Nanobody substitutions against bacterial ribonuclease P protein

The starting design is a nanobody that rests its CDR3 loop against the protein component of bacterial ribonuclease P. All structures and outcomes here are computed from models, not measured.

Target sequence: MNAVSSQTFPKYLRLQNTLDFKRIFAHGYRENLEFIKIISLENSFEFPRLGIVAGKKNLPKAVLRTKFKRVLREIFRKNKHNLSSKDYIAISTKKIKDIGSSYSGKDFERFIEGIH

Starting nanobody: QVQLQESGGGLVQPGGSLRLSCAASGLTISTYEMSWYRQAPGKERELVATTSAGGVITQYADSVKGRFTISRDNAKNTVSLQMNSLKPEDTAVYYCNLFRIAGFDADDYWGQGTQVTVSS

The two are predicted to dock like this:
Amino acid sequence: MNAVSSQTFPKYLRLQNTLDFKRIFAHGYRENLEFIKIISLENSFEFPRLGIVAGKKNLPKAVLRTKFKRVLREIFRKNKHNLSSKDYIAISTKKIKDIGSSYSGKDFERFIEGIH
Amino acid sequence: QVQLQESGGGLVQPGGSLRLSCAASGLTISTYEMSWYRQAPGKERELVATTSAGGVITQYADSVKGRFTISRDNAKNTVSLQMNSLKPEDTAVYYCNLFRIAGFDADDYWGQGTQVTVSS
């Protein structure tokens, strides 16, 4: 058993069901940051879940989409015990041409830090 | 080409009213969530009001609830924000936002903003 397994990102913490996405889009609370939009909604679980929208329009290169997902999942994983029992969808909303600093990660950290 | 044009900003005294309007061209707003955001000097951009594509669900920031009303007119391709009982704290640049999830991508359009100044 991994002592740090409480910081892992297992499958049950991932939003992948189309109906869940539709429900959250319809009813969730919006927070717009510089590079991402976060939509969140209370869930009936005792833990938070994360879904990610990372399309080719804003993240045209595959490496950008992979980095976006990896960074957000890492931040979520490290903070899941401090997050409310909500479903969170993080959506790329600004076109990024190059892999550089993790602007979306800083946005997500700011969101978590300001939990309100 | 998609364009969002805000109008209706200006200088108003505390307690006054303004009506902001956002006209969209290059798309049909009926499938878009429409929102107003604002940004005061030195502050983060914040959500003011949002209305769903169907218009059934509306949400307001706590600071404007009861004073501001968002409305959409799909026939005129516009969204409006009626702002009553204005306070100095409402001073900001107000931005119109159209948002839609389309498959695996997001359509996220912003206007240039209109200045609202509440001052005696």

Numbering runs sequentially along each chain, without an antibody scheme. In CDR3, Phe99 lies against the target's Lys37 and Ile91, and Ile101 against its Phe25 and Ile91. Further along, Phe104, Asp105 and Asp107 engage the target's Gly55–Lys57 loop, while Asp108 meets its Thr93. Glu33 in CDR1 forms a salt bridge with the target's Arg30, Ile57 in CDR2 touches its His27, and framework residues Tyr37 and Trp110 flank its Asn32.

Each round substitutes nanobody residues in the baseline, the best design so far.

1. What does Ile57→Tyr/Asp105→Leu do? Predicted affinity is far lower, and the model cannot place the nanobody reliably. Ile57 touches the target's His27, and Asp105 hydrogen-bonds to the backbone of its Lys56 and Lys57. Leucine has no side-chain acceptor for those bonds and tyrosine adds bulk, so either could be responsible.

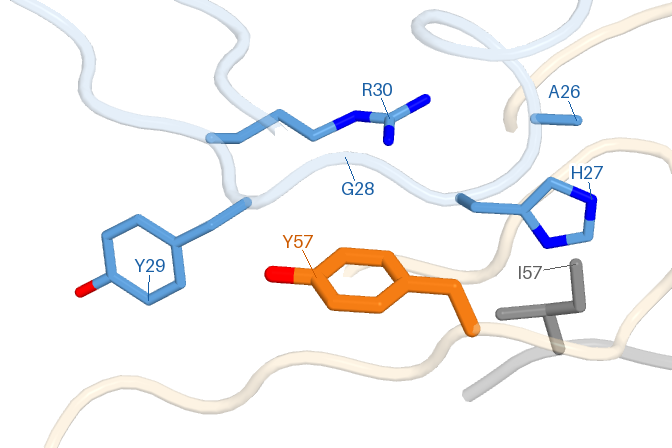
Ile57→Tyr near the target's Ala26, His27 and Arg30, with the old side chain gray, the new one orange and target residues blue. These views use one predicted model apiece and draw its polar contacts as dashes; the text counts only contacts that most of the models share.

2. How does Glu33→Trp/Asp105→Arg fare? It is a much poorer predicted binder, with no dependable pose. Tryptophan cannot keep Glu33's salt bridge to the target's Arg30, and arginine brings positive charge to the target's lysine-rich loop. Both plausibly hurt, but their effects cannot be separated.

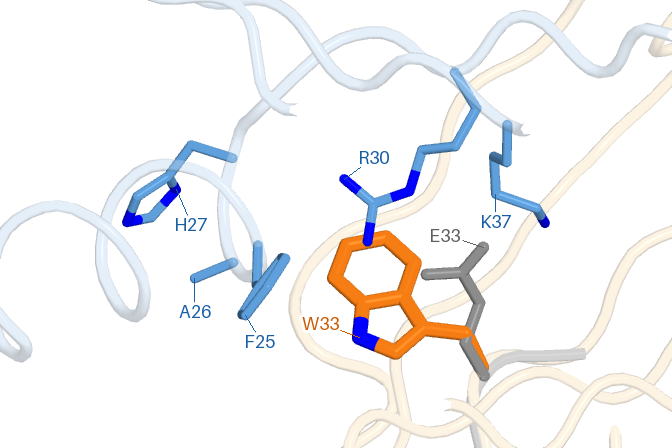
Glu33→Trp, laid onto the earlier design's pose, near the target's Phe25, Arg30 and Lys37.

3. What happens with Asp105→Tyr alone? Predicted affinity is about the same, and the baseline stays. Tyrosine only grazes the target's Val53 and Lys56, without aspartate's hydrogen bonds. The pose shifts, losing contacts that include Asp107's salt bridge to the target's Lys57. In exchange, Glu33 and Phe99 reach the target's Phe25 and Gln59 reaches its Arg30, which may offset the losses.

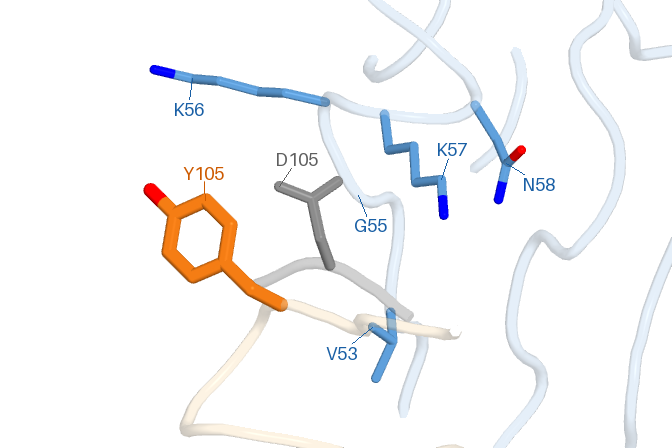
Asp105→Tyr beside the target's Val53, Lys56 and Lys57.

4. What comes of Ile57→Trp/Phe99→Trp? The pair is computed to be strongly unfavorable, leaving the pose uncertain. Tryptophan may be too large for Ile57's place by the target's His27, for Phe99's place against its Lys37 and Ile91, or for both.

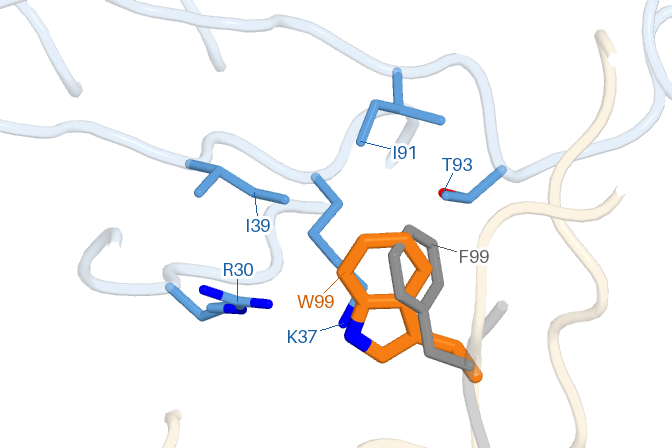
Phe99→Trp near the target's Lys37, Ile91 and Thr93.

5. How does Phe99→Asp compare? Predicted affinity is far lower, and no convincing pose emerges. Although the target's Lys37 could offer a charge partner, aspartate gives up the broad nonpolar ring that covers both that lysine and the target's Ile91. This suggests that packing matters more here than charge pairing.

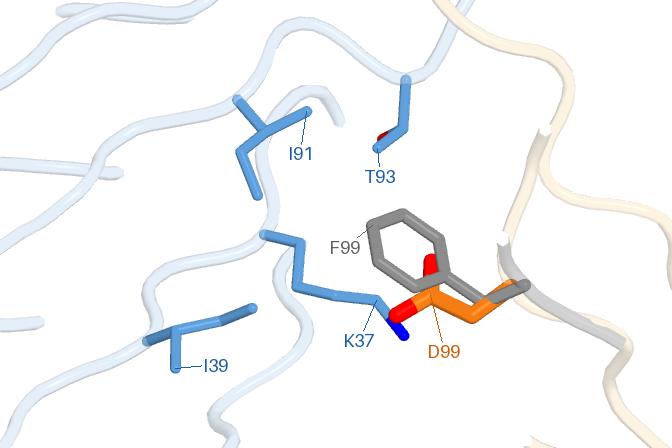
Asp in the Phe99→Asp variant, laid onto the earlier design's pose, near the target's Lys37 and Ile91.

6. What is the effect of Ile57→Asn in CDR2? Predicted affinity is essentially unchanged, so isoleucine stays. Asparagine rests against the target's His27 just as isoleucine does. This contact apparently accepts a polar side chain of similar size.

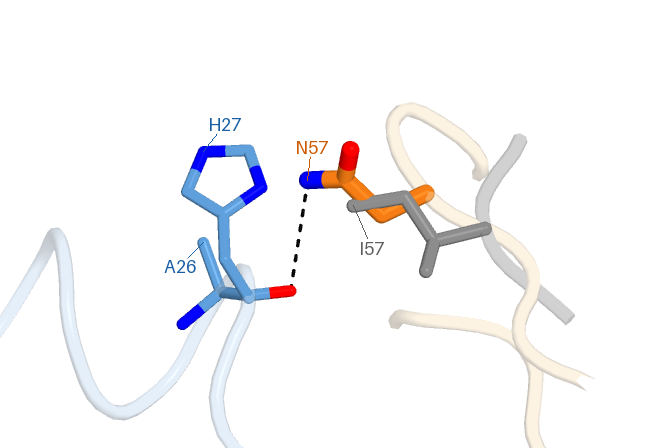
Ile57→Asn beside the target's Ala26 and His27.

7. And Ile101→Asn in CDR3? This is a poorer predicted binder, and its placement is unreliable. Ile101 lies on the target's Phe25 and Ile91, a nonpolar surface that offers an amide little to hydrogen-bond with. The same exchange can thus have different costs in different surroundings.

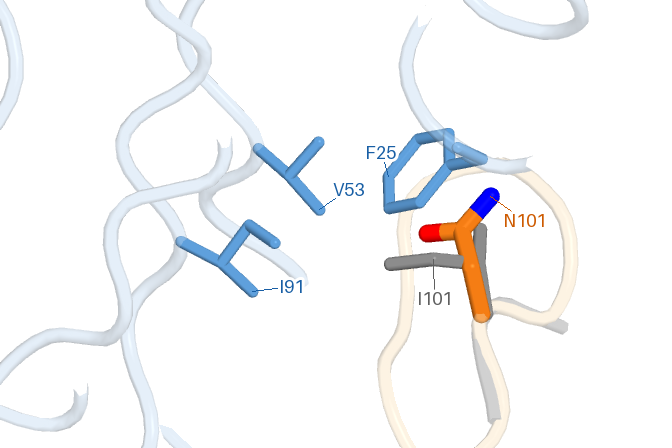
Ile101→Asn near the target's Phe25, Val53 and Ile91.

8. What does Phe104→Met do? Predicted affinity is higher, and this design becomes the baseline. Both residues make the same backbone-to-backbone hydrogen bond with the target's Gly55, so the contacts do not explain the gain. The flexible methionine may suit the shape of CDR3, but that is conjecture.

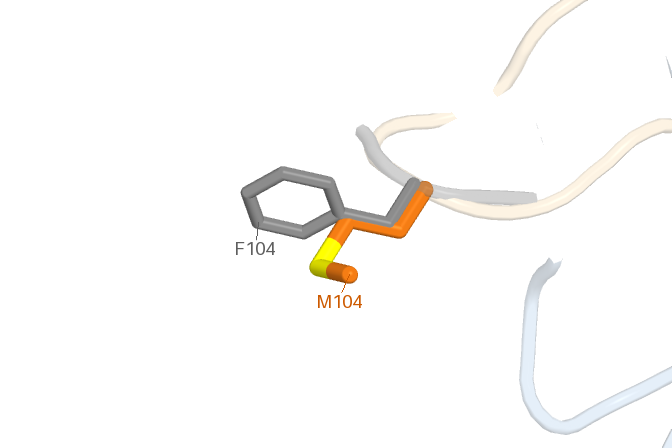
Phe104→Met, with no target residue close enough to be drawn.

9. How does Phe99→Val/Asp105→Gly fare? It is computed to be very unfavorable, with no trustworthy pose. Valine has less surface to lay against the target's Lys37 and Ile91, while glycine removes the side chain that meets its Gly55–Lys57 loop. This round alone cannot apportion the loss.

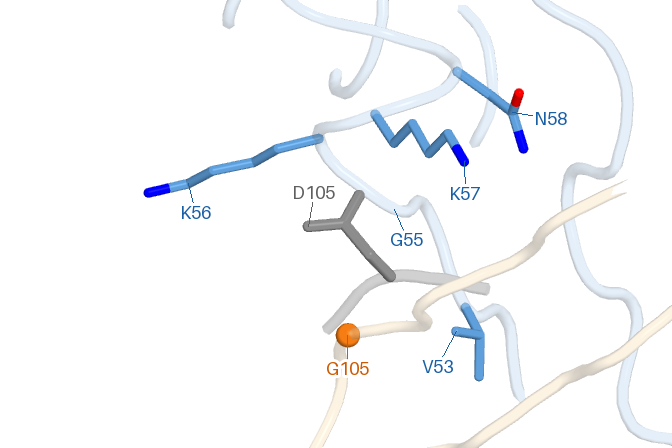
Asp105→Gly near the target's Gly55, Lys56 and Lys57.

10. What follows from Ile101→Ala/Asp108→Glu? Predicted affinity is lower. Alanine keeps the target's Phe25 but no longer reaches its Ile91, and glutamate only brushes its Asn58 and Thr93. As the pose shifts, Gln59 gains the target's Arg30 and Met104 its Phe21, but Met104's bond to the target's Gly55 and Asp105's hold on its Lys57 disappear. Thinner nonpolar packing may contribute, though neither substitution is isolated.

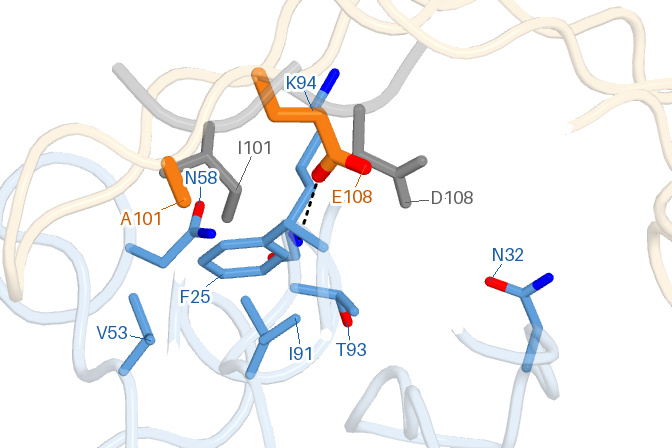
Ile101→Ala/Asp108→Glu near the target's Phe25, Asn58, Ile91 and Thr93.

11. What about Asp105→Gly by itself? The variant is a far poorer predicted binder and has no reliable pose, so this substitution could account for round 9 unaided. Losing aspartate's hydrogen bonds to the target's Lys56 and Lys57 is probably not the whole reason, since tyrosine was tolerated on the earlier baseline. Glycine may also loosen CDR3 or leave a gap.

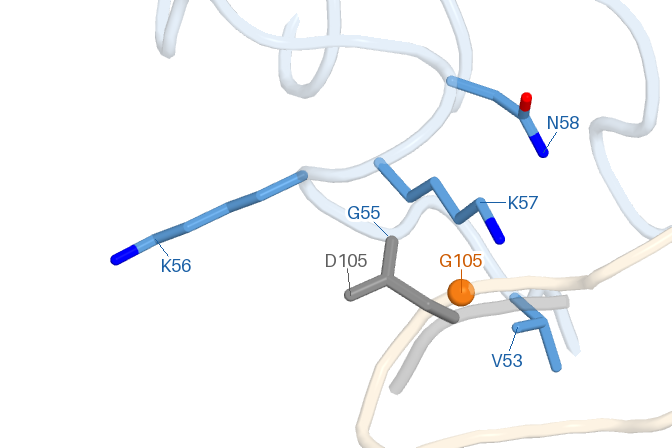
Asp105→Gly beside the target's Val53 and Gly55–Asn58 stretch.

12. How does Asp107→Glu compare? It is computed to be unfavorable. Aspartate forms a salt bridge with the target's Lys57, whereas glutamate makes only glancing contact, and Ile57 on the nanobody also loses the target's Ala26. The charge is the same, so the extra methylene probably misplaces the carboxylate.

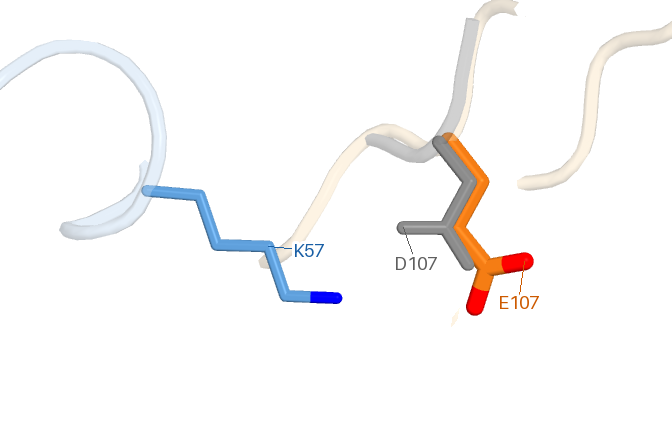
Asp107→Glu beside the target's Lys57.

13. What does Ile57→Pro/Asp105→Tyr do? Predicted affinity is much lower, and the pose is unresolved. Proline could distort CDR2 where Ile57 meets the target's Ala26 and His27, while tyrosine replaces the aspartate bonded to the target's lysine-rich loop. Round 3 casts suspicion on proline, but that round had Phe104, so the inference is tentative.

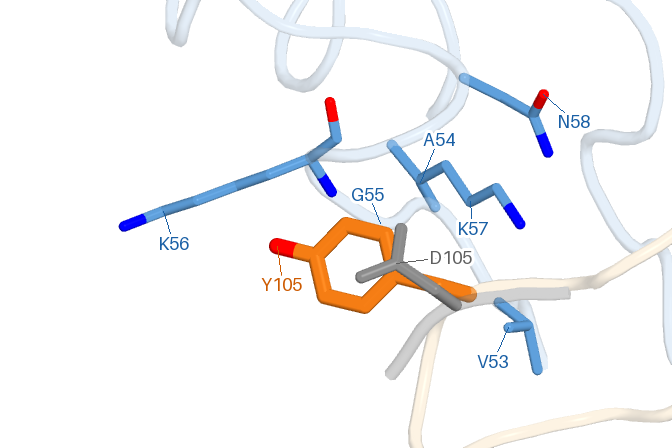
Asp105→Tyr, laid onto the earlier design's pose, near the target's Gly55, Lys56 and Lys57.

14. What comes of Ala53→Pro/Gly54→Ser in CDR2? This is a far better predicted binder and becomes the baseline. Neither original residue has a steady contact, but Pro53 now nestles against the target's Phe25 and Ala26, with Ser54 skimming its Ala26 and His27. The pose shifts: Glu33 gains the target's Phe25, and Gln59 lies along its Arg30 and hydrogen-bonds to that residue's backbone. Tyr37 and Ile57 lose their contacts. Proline's ring suits an aromatic neighbor, and both substitutions may stiffen the loop, so credit belongs to the pair.

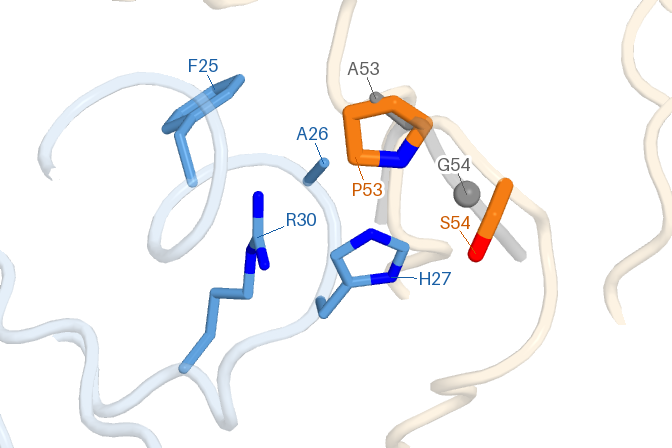
Ala53→Pro/Gly54→Ser near the target's Phe25, Ala26 and His27, with the old binder laid onto the new pose.

15. How does Ser52→Ala/Pro53→Leu fare? Predicted affinity is far lower. Ser52's light touch on the target's Ala26 and Arg30 vanishes, and leucine does not take up proline's packing. Glu33, Phe99 and Arg100 all lose the target's Phe25, while older contacts through Tyr37, Ile57 and Met104 return. Nonpolar character alone seems insufficient at position 53, although Ser52 may also help shape the loop.

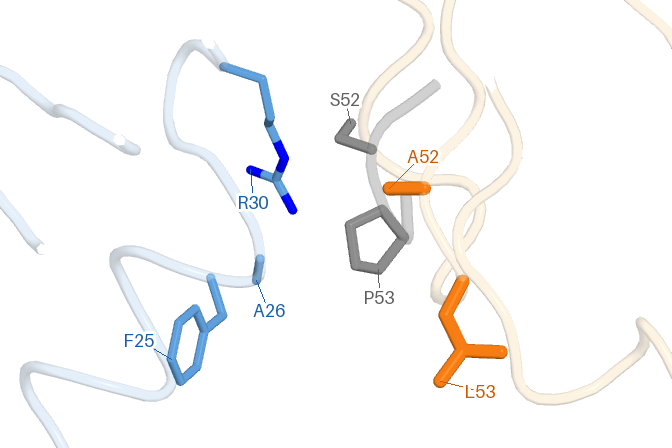
Ser52→Ala/Pro53→Leu near the target's Phe25, Ala26 and Arg30.

16. What happens with Ser52→Glu/Phe99→Tyr? The pair is computed to be unfavorable. Glu52 reaches the target's His27 in place of serine's faint contacts. Tyr99 keeps the target's Phe25 and Lys37 but loses its Ile91 and Thr93. Ser54 gains a backbone hydrogen bond to the target's Ala26 and Asp105 touches its Lys57, but Ile101 loses the target's Ile89 and Asp108 its salt bridge to that lysine. The added hydroxyl may disturb the packing, though glutamate could equally be responsible.

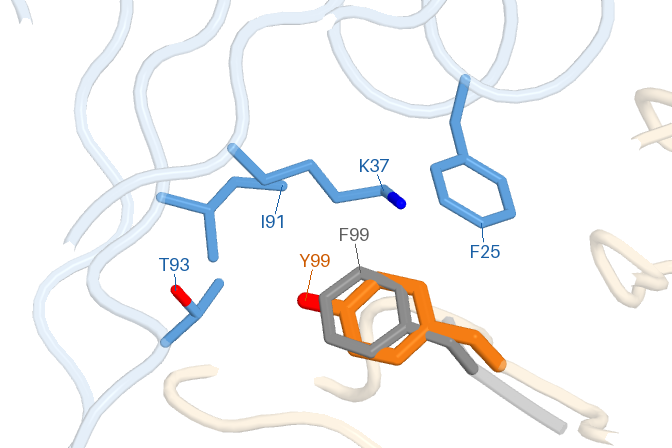
Phe99→Tyr near the target's Phe25, Lys37, Ile91 and Thr93.

The best design overall comes from round 14 and carries Ala53→Pro/Gly54→Ser/Phe104→Met. It is a far better predicted binder than the starting nanobody, with moderate confidence in the modelled interface.

Final nanobody: QVQLQESGGGLVQPGGSLRLSCAASGLTISTYEMSWYRQAPGKERELVATTSPSGVITQYADSVKGRFTISRDNAKNTVSLQMNSLKPEDTAVYYCNLFRIAGMDADDYWGQGTQVTVSS

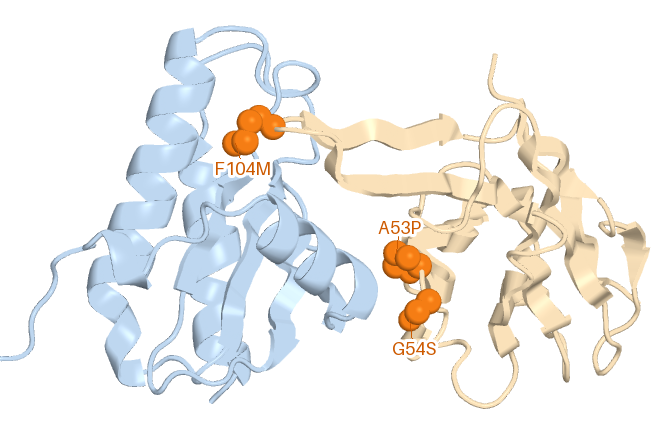
The whole final complex, with the target pale blue, the nanobody pale orange and the side chains that differ from the start as orange spheres.

The predictions favor a binder that gathers around the target's Phe25 and covers the nonpolar surface of its Val53, Ile89 and Ile91. The nanobody does this with aromatic Phe99 and branched Ile101, supported by Arg100 and by Pro53 paired with Ser54. Methionine is preferred to phenylalanine at 104, for reasons that remain unclear.

Around that center, the favored design meets the target's positive charges with acids. Glu33 pairs with the target's Arg30 and Lys37, and Asp108 with its Lys57, while Asp105 and Gln59 hydrogen-bond to the target's backbone at Lys56 and Arg30, respectively.

On the nanobody, the predictions argue against aspartate at 99, asparagine at 101, glycine at 105 and lengthening Asp107. Bulky rings or proline at 57 and changes to Ser52 or Pro53 are also suspect, though tried only in pairs. Above all, the models favor keeping close nonpolar packing on the target's Phe25 and Ile91.